# Reading a nanobody interface, one substitution at a time

Our starting design is a nanobody (VHH) modelled against a bacterial protein, the lactose/cellobiose-specific IIB subunit of the phosphotransferase system. Every structure and binding outcome here is computed rather than measured.

Target: MKKILVACGTGMATSTMISEKIKGILEEKGIDCVINQCILSEIASNASNVDLIVTSMRVDEEYNAPVLLGTAFLTGINEEEATEKLLEILS

Starting design: QVQLQESGGGVVGPGGSLRLACAFSGRTSSISFVAWFRQTPGEERDFVAAILLSKGITSYGDFVEGRFTITRDNAKNTVNLQMNFLKPEDTADYYCAAELKGDYPNFYKYWGQGTQVTVSS

Predicted starting complex, target first:
Amino acid sequence: MKKILVACGTGMATSTMISEKIKGILEEKGIDCVINQCILSEIASNASNVDLIVTSMRVDEEYNAPVLLGTAFLTGINEEEATEKLLEILS
Amino acid sequence: QVQLQESGGGVVGPGGSLRLACAFSGRTSSISFVAWFRQTPGEERDFVAAILLSKGITSYGDFVEGRFTITRDNAKNTVNLQMNFLKPEDTADYYCAAELKGDYPNFYKYWGQGTQVTVSS
Repeated sequence: MKKILVACGTGMATSTMISEKIKGILEEKGIDCVINQCILSEIASNASNVDLIVTSMRVDEEYNAPVLLGTAFLTGINEEEATEKLLEILS
Repeated sequence: QVQLQESGGGVVGPGGSLRLACAFSGRTSSISFVAWFRQTPGEERDFVAAILLSKGITSYGDFVEGRFTITRDNAKNTVNLQMNFLKPEDTADYYCAAELKGDYPNFYKYWGQGTQVTVSS
């Protein structure tokens, strides 16, 4: 069971779209996951025991889990690279 | 097994409006996301807007600045892009694209042929 935190700056609709994309990818690859969402300012308080943090914008802070910029999952631009990184981190 | 056709492009003056439509045919029940992109010659495609059909959730590119609205018309099997307050820099070919459930990692596998929007200055 992989735990993923998706964090967005202001638009929870954007984080939901990113989360649906990630869920679809992981389901197709047979990876069980739980996805939670928060705003960027709440990452530290929500990042305990997560396997991956995905953000809608670049963050400079470090956390107890890898951080992946998730804009490609919304836009489809550079999606193959983003998908490869996602799967590499969660494998 | 999905085909997309854009319509509604044309020529308009600055500040004007156009409404683009993306009509689907084929296995439309499998579509998860529909998006609009635009492209000018010699440039990479820009993301304009997307809609998650199951939940009706939308997102927009930063340059849209609240001027465009993406909506779904379930009865007509279309996704529309209402474009208001058009600027000359919005001049481009506009493409709709669809992603089917289970087509990962090939996001937006199905594309229309495009419809030209020209904002004359």

Numbering runs sequentially along each chain, with no antibody scheme. The nanobody sits on a mostly helical face of the target. Its CDR1 and CDR2 cover the stretch from A13 to K21, while framework residues F37 and F47 lie by the target's L74 and T75. CDR3 reaches across to I25, E28 and the region from F73 to T83. Two salt bridges join the partners: binder K55 to target E20, and binder E99 to target K21.

Each trial changes the template, meaning the best design so far, and is compared with it.

## 1. I57L in CDR2

Does I57L weaken the interaction with the target?

Result: No, the interaction is predicted to tighten. Leucine touches the same target residues as isoleucine: A13, T16 and M17. Its different branching may suit this helix surface, though the contacts show no clear cause, and binder F107 even loses a backbone hydrogen bond to target E79. I57L joins the template.

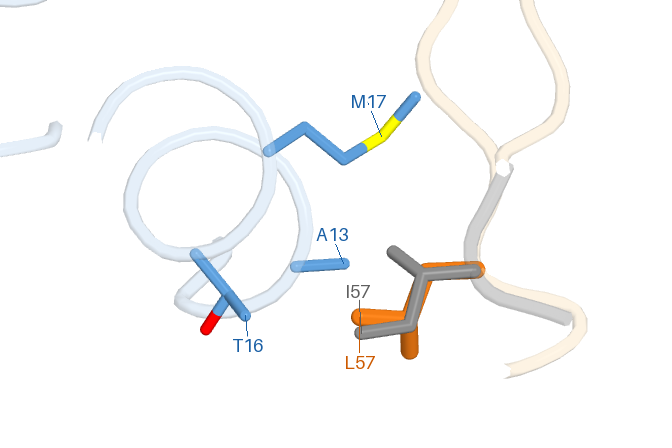
I57L beside target A13, T16 and M17, with the old side chain in gray, the new one in orange and target residues in blue. The close-ups each come from a single predicted structure, whose polar contacts are dashed; only those that persist from model to model count as bonds in the text.

## 2. E99Y in CDR3

Does E99Y improve binding, or is it a liability?

Result: It's a serious liability in the model. Tyrosine still rests against target K21 but cannot replace glutamate's salt bridge. The bridge from binder K55 to target E20 also disappears, so lost charge pairing is the likely cost. E99 stays.

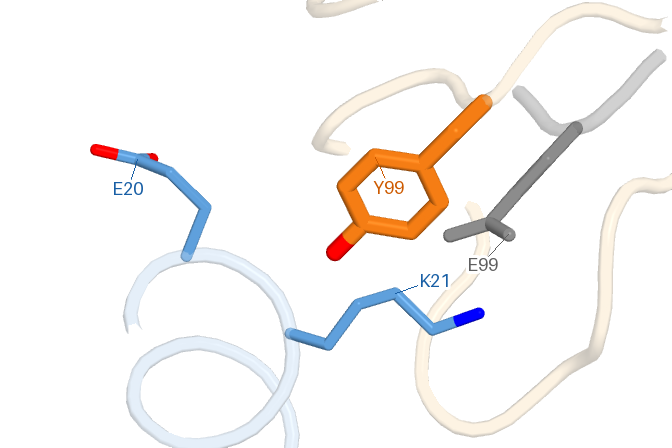
E99Y with target E20 and K21.

## 3. P105G in CDR3

Is it correct to say that the P105G variant outperforms the template?

Result: Incorrect; predicted performance is on par. In this template, proline only grazes target E79 and T83, and glycine makes no lasting contact. There seems to be little to lose here, and the template is unchanged.

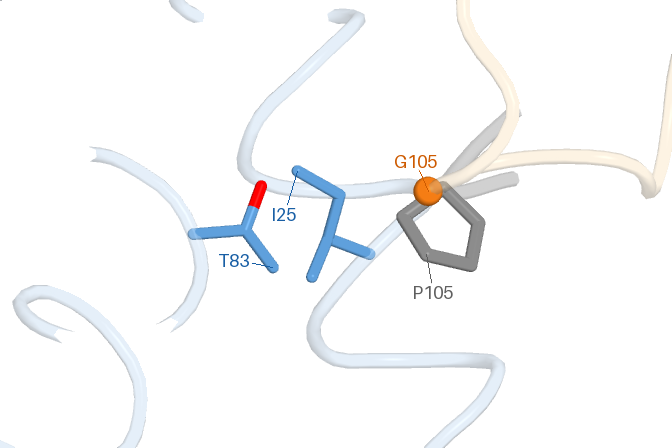
P105G with target I25 and T83.

## 4. E99W in CDR3

Before E99W goes on an order sheet, does it hurt binding?

Result: Yes, predicted binding suffers. Like tyrosine, tryptophan lies against target K21 without pairing with its charge, and binder K55 again loses its bridge to E20. The penalty is smaller despite the bigger ring, which points to missing charge more than bulk. E99W is dropped.

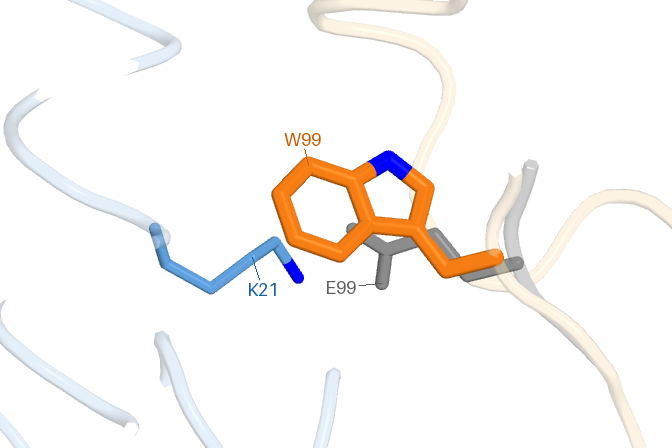
E99W next to target K21.

## 5. Y108F in CDR3

Is the Y108F variant a stronger binder than the template?

Result: No, it is predicted to be far weaker. Tyrosine hydrogen-bonds to the backbone of target L74 and lies over T75 and G76. Phenylalanine lacks only the hydroxyl, yet the model can no longer place the binder reliably. That suggests the hydrogen bond is an anchor, although an uncertain pose offers no details. Y108 stays.

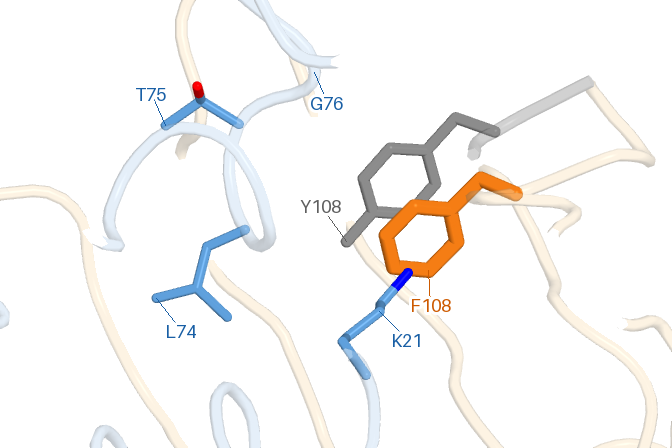
Y108F with target K21, L74, T75 and G76.

## 6. T58V in CDR2

Would you expect T58V to destabilise the complex?

Result: No, computed stability stays about the same. Threonine and valine are similar in shape, and both merely brush target A13 and M17. The hydroxyl appears to matter little, and T58V is not carried forward.

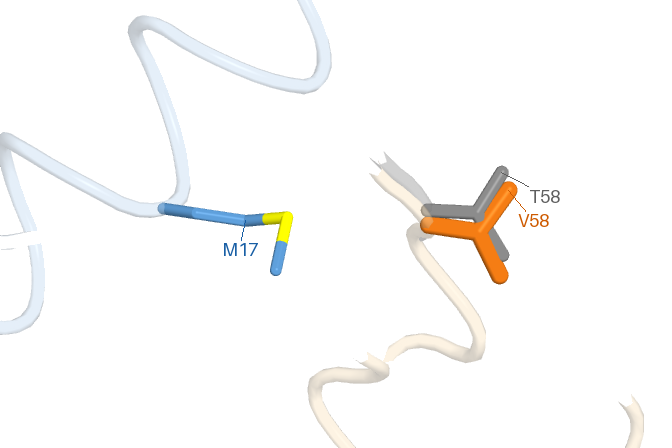
T58V near target M17.

## 7. S32F in CDR1

Does S32F weaken the interaction?

Result: No, the modelled interaction tightens. Serine has no consistent contact, whereas phenylalanine reaches target E20 and K21. Both charged residues have carbon-rich stems that a ring can cover, which probably explains the gain.

The binder's other contacts shift too. F33 picks up target L74, F107 leaves K21 and I25, and E99 keeps its salt bridge but now sits near the similarly charged E79. S32F enters the template.

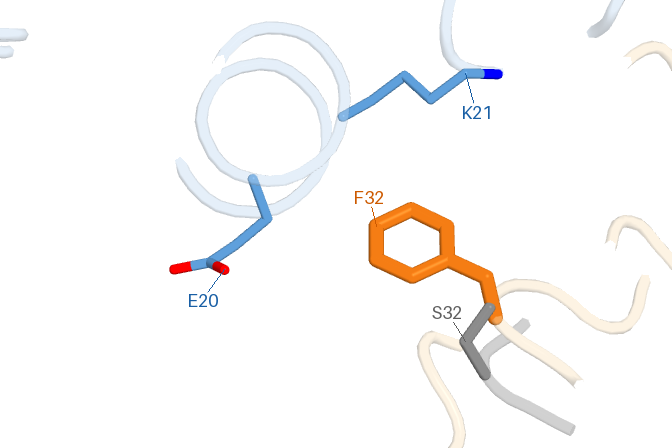
S32F with target E20 and K21.

## 8. K55Y in CDR2

Does K55Y improve binding, or is it a liability?

Result: It's a predicted liability. Lysine forms a salt bridge with target E20, while tyrosine finds no stable partner. Binder F33 also slips off target L74. The position seems to earn its place through positive charge, so K55 remains.

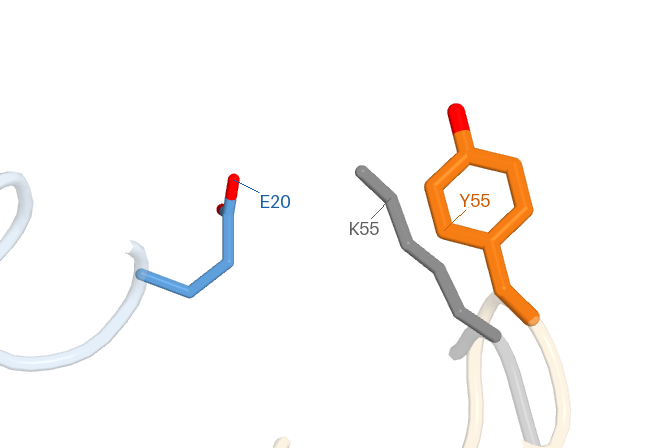
K55Y near target E20.

## 9. E99Y in CDR3

With F32 in place, is it correct to say that E99Y outperforms the template?

Result: Incorrect; it underperforms badly in the prediction. Tyrosine removes the like-charge pairing with target E79, but also reduces the K21 salt bridge to simple contact. The attraction apparently outweighs the repulsion, and E99 is kept.

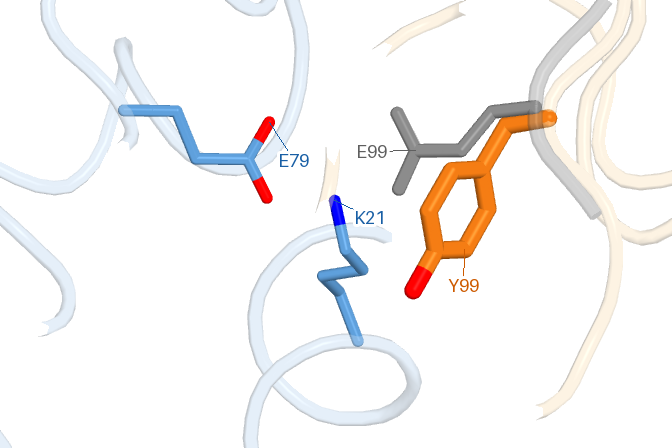
E99Y with target K21 and E79.

## 10. P105G in CDR3

Before ordering P105G on the F32 template, should we expect it to hurt binding?

Result: Yes, computed binding suffers. Proline now nestles against target E80 and T83, so there is more to lose than in trial 3. Glycine just skims E79, and its flexibility may also loosen the loop. P105 stays.

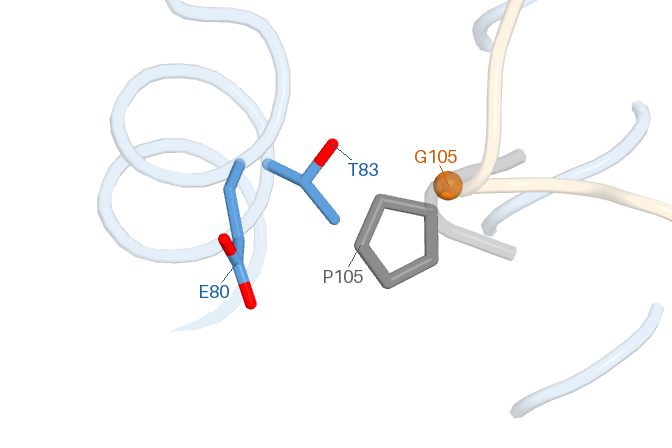
P105G with target E80 and T83.

## 11. F107R in CDR3

Is the F107R variant a stronger binder than the template?

Result: No, it is modelled as much weaker. Phenylalanine leans on target E79. Arginine forms a salt bridge there, but also brings its positive charge close to target K21, and binder F33 loses L74. With opposite target charges so near each other, a neutral ring may be the better fit. F107R is set aside.

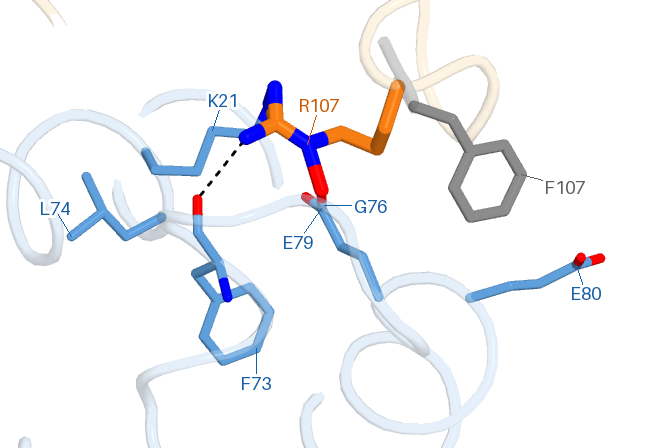
F107R among target K21, F73, L74, G76, E79 and E80.

## 12. F33I in CDR1

Would you expect F33I to destabilise the complex?

Result: Yes, the complex is predicted to be strongly destabilised. Phenylalanine spans target M17, K21 and L74. Isoleucine holds none of them, and binder S59 loses L74 as well. Being hydrophobic is seemingly not enough without the ring's reach. F33 is retained.

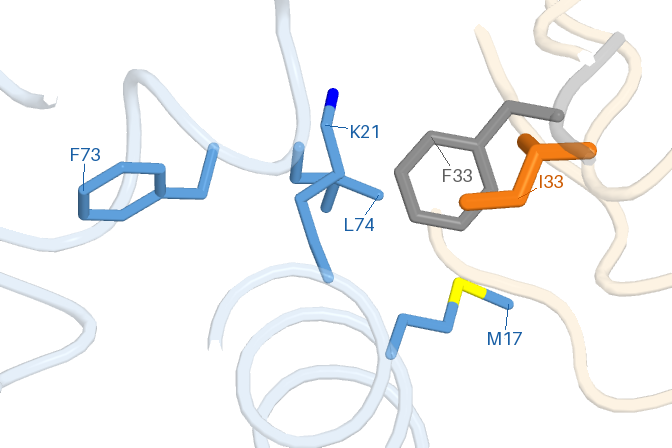
F33I with target M17, K21, F73 and L74.

## 13. F33W in CDR1

Does F33W weaken the interaction?

Result: Yes, it weakens the predicted interaction, though less than isoleucine does. Tryptophan keeps phenylalanine's partners and adds target F73. Around it, contacts reshuffle: binder L52 leaves E20, S59 leaves L74, and Y108 trades T75 for L74. The larger ring may be nudging its neighbours out of position. The template keeps F33.

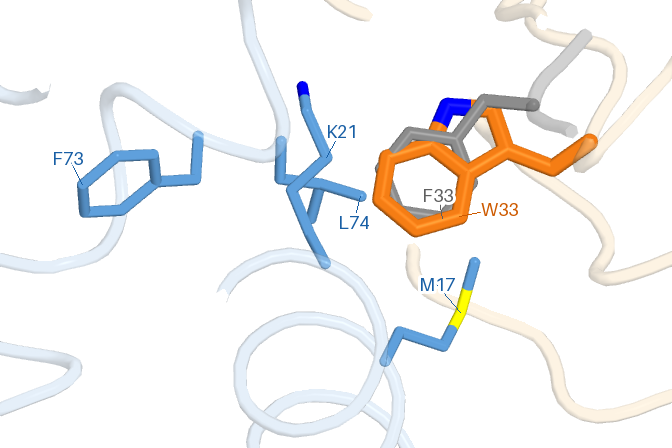
F33W with target M17, K21, F73 and L74.

## 14. V34M in CDR1

Does V34M improve binding, or is it a liability?

Result: It improves predicted binding. Neither valine nor methionine has a sustained contact with the target. Elsewhere, binder N106 gains a hydrogen bond to target K21, while F33 lets go of that residue. The benefit is presumably indirect, perhaps from a change in how the loops are supported. V34M is carried forward.

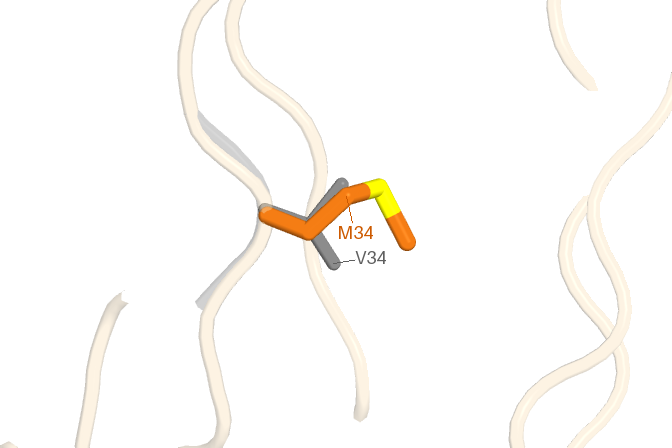
V34M, with no target residue close enough to draw.

## 15. P105G in CDR3

With M34 added, is it correct to say that P105G outperforms the template?

Result: Incorrect; it is predicted to underperform by a wide margin. Glycine gives up proline's contacts with target E80 and T83. Binder D103 also loses a backbone hydrogen bond to E28, and S59 loses contact with T14. Proline's own partners are the same as in trial 10, so the larger penalty may reflect a greater reliance on loop rigidity. P105 remains.

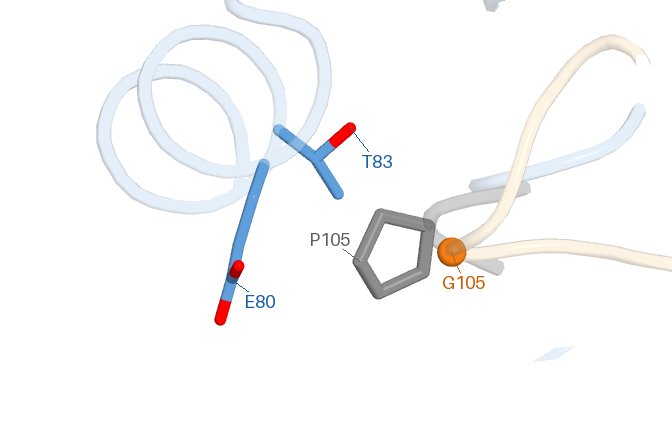
P105G beside target E80 and T83.

## 16. E99Y in CDR3

Before E99Y is ordered on the M34 template, does it hurt binding?

Result: Yes, modelled binding suffers heavily. Tyrosine again touches target K21 without a salt bridge, and binder D103 and Y104 both lose their backbone hydrogen bonds to E28. Glutamate may help hold this whole stretch of CDR3 in place, and it stays.

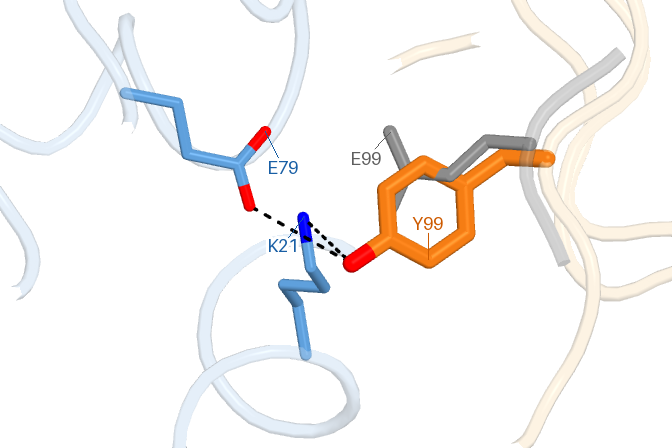
E99Y beside target K21 and E79.

## 17. L52E in CDR2

Is the L52E variant a stronger binder than the template?

Result: No, the prediction is far weaker. Leucine covers target M17 and E20. Glutamate abandons that packing and places a negative charge beside E20, so repulsion and lost hydrophobic contact probably both contribute. L52E is discarded.

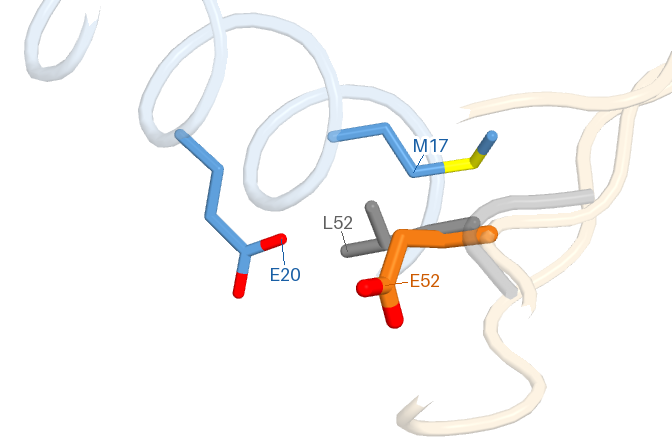
L52E with target M17 and E20.

## 18. F33Y in CDR1

Would you expect F33Y to destabilise the complex?

Result: No, predicted stability is essentially unchanged. Tyrosine preserves the ring's contacts with target M17 and L74 and adds hydrogen bonds to the backbones of M17 and F73. Those bonds may only repay the cost of taking a hydroxyl out of water. The template keeps phenylalanine.

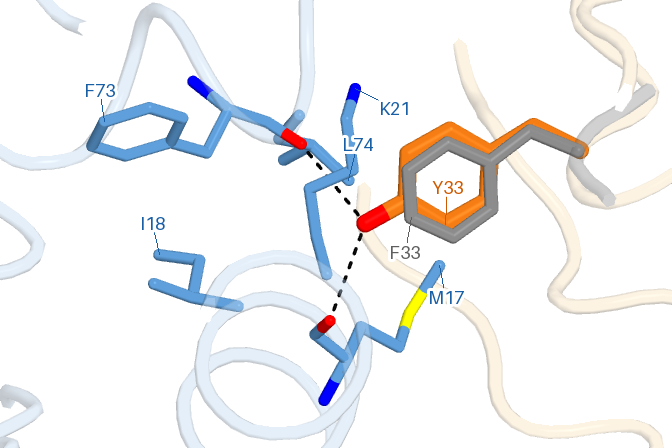
F33Y among target M17, I18, K21, F73 and L74.

## 19. Y108R in CDR3

Does Y108R weaken the interaction?

Result: Yes, it sharply weakens the computed interaction. Arginine reproduces neither tyrosine's hydrogen bond to the target L74 backbone nor its contacts with T75 and G76. Binder F47 and L57 lose L74 and M17 respectively, and binder K109 ends up near the similarly charged target K21. Together with Y108F, this suggests the site needs a hydroxyl positioned by a ring. Y108 is kept.

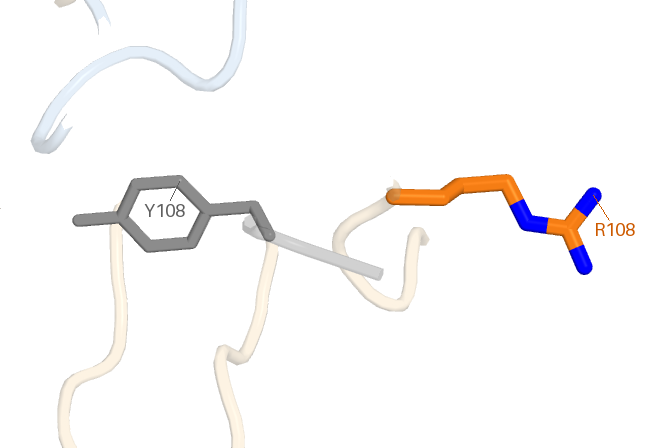
Y108R, with the old binder laid onto the new pose and no target residue close enough to draw.

## The final design

The best design is the template from trial 14, carrying S32F + V34M + I57L. It is predicted to bind far better than the starting design, and its interface is modelled with confidence.

Final design: QVQLQESGGGVVGPGGSLRLACAFSGRTSSIFFMAWFRQTPGEERDFVAAILLSKGLTSYGDFVEGRFTITRDNAKNTVNLQMNFLKPEDTADYYCAAELKGDYPNFYKYWGQGTQVTVSS

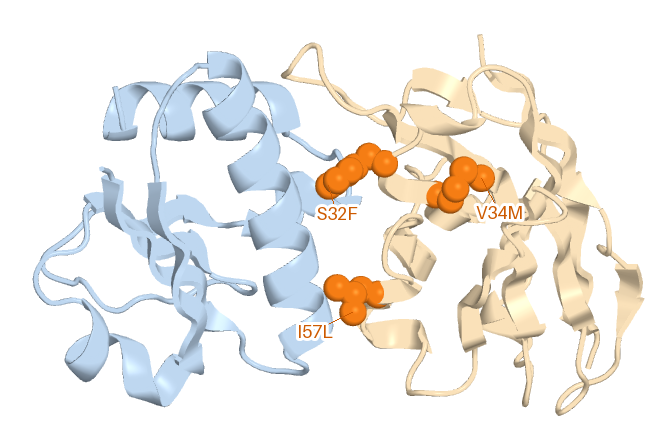
The whole final complex, with the target in pale blue, the binder in pale orange and side chains that differ from the start as orange spheres.

## What this target wants

The predictions favor two charge pairs on one target helix: binder E99 with target K21, and binder K55 with target E20. They also favor tyrosine at binder position 108, where it can hydrogen-bond to the backbone of target L74.

Around these anchors, the models prefer well-fitted nonpolar side chains. On the binder, that means F32 over target E20 and K21, phenylalanine or tyrosine at 33 between M17 and L74, and leucines at 52 and 57 beside M17. In CDR3, F107 suits the surface at target E79, and P105 matters more as the template improves. M34 appears to help from behind the interface. Binder F47, S59 and Y104 also make contacts, but no trial tests them.

The predictions argue against replacing either salt bridge with an aromatic ring, putting an acid at 52 or arginine at 107, swapping out Y108, or loosening 105 with glycine. At 33, both isoleucine and tryptophan fall short. A new contact is no guarantee either: W33, Y33 and R107 each add interactions, and none improves predicted binding.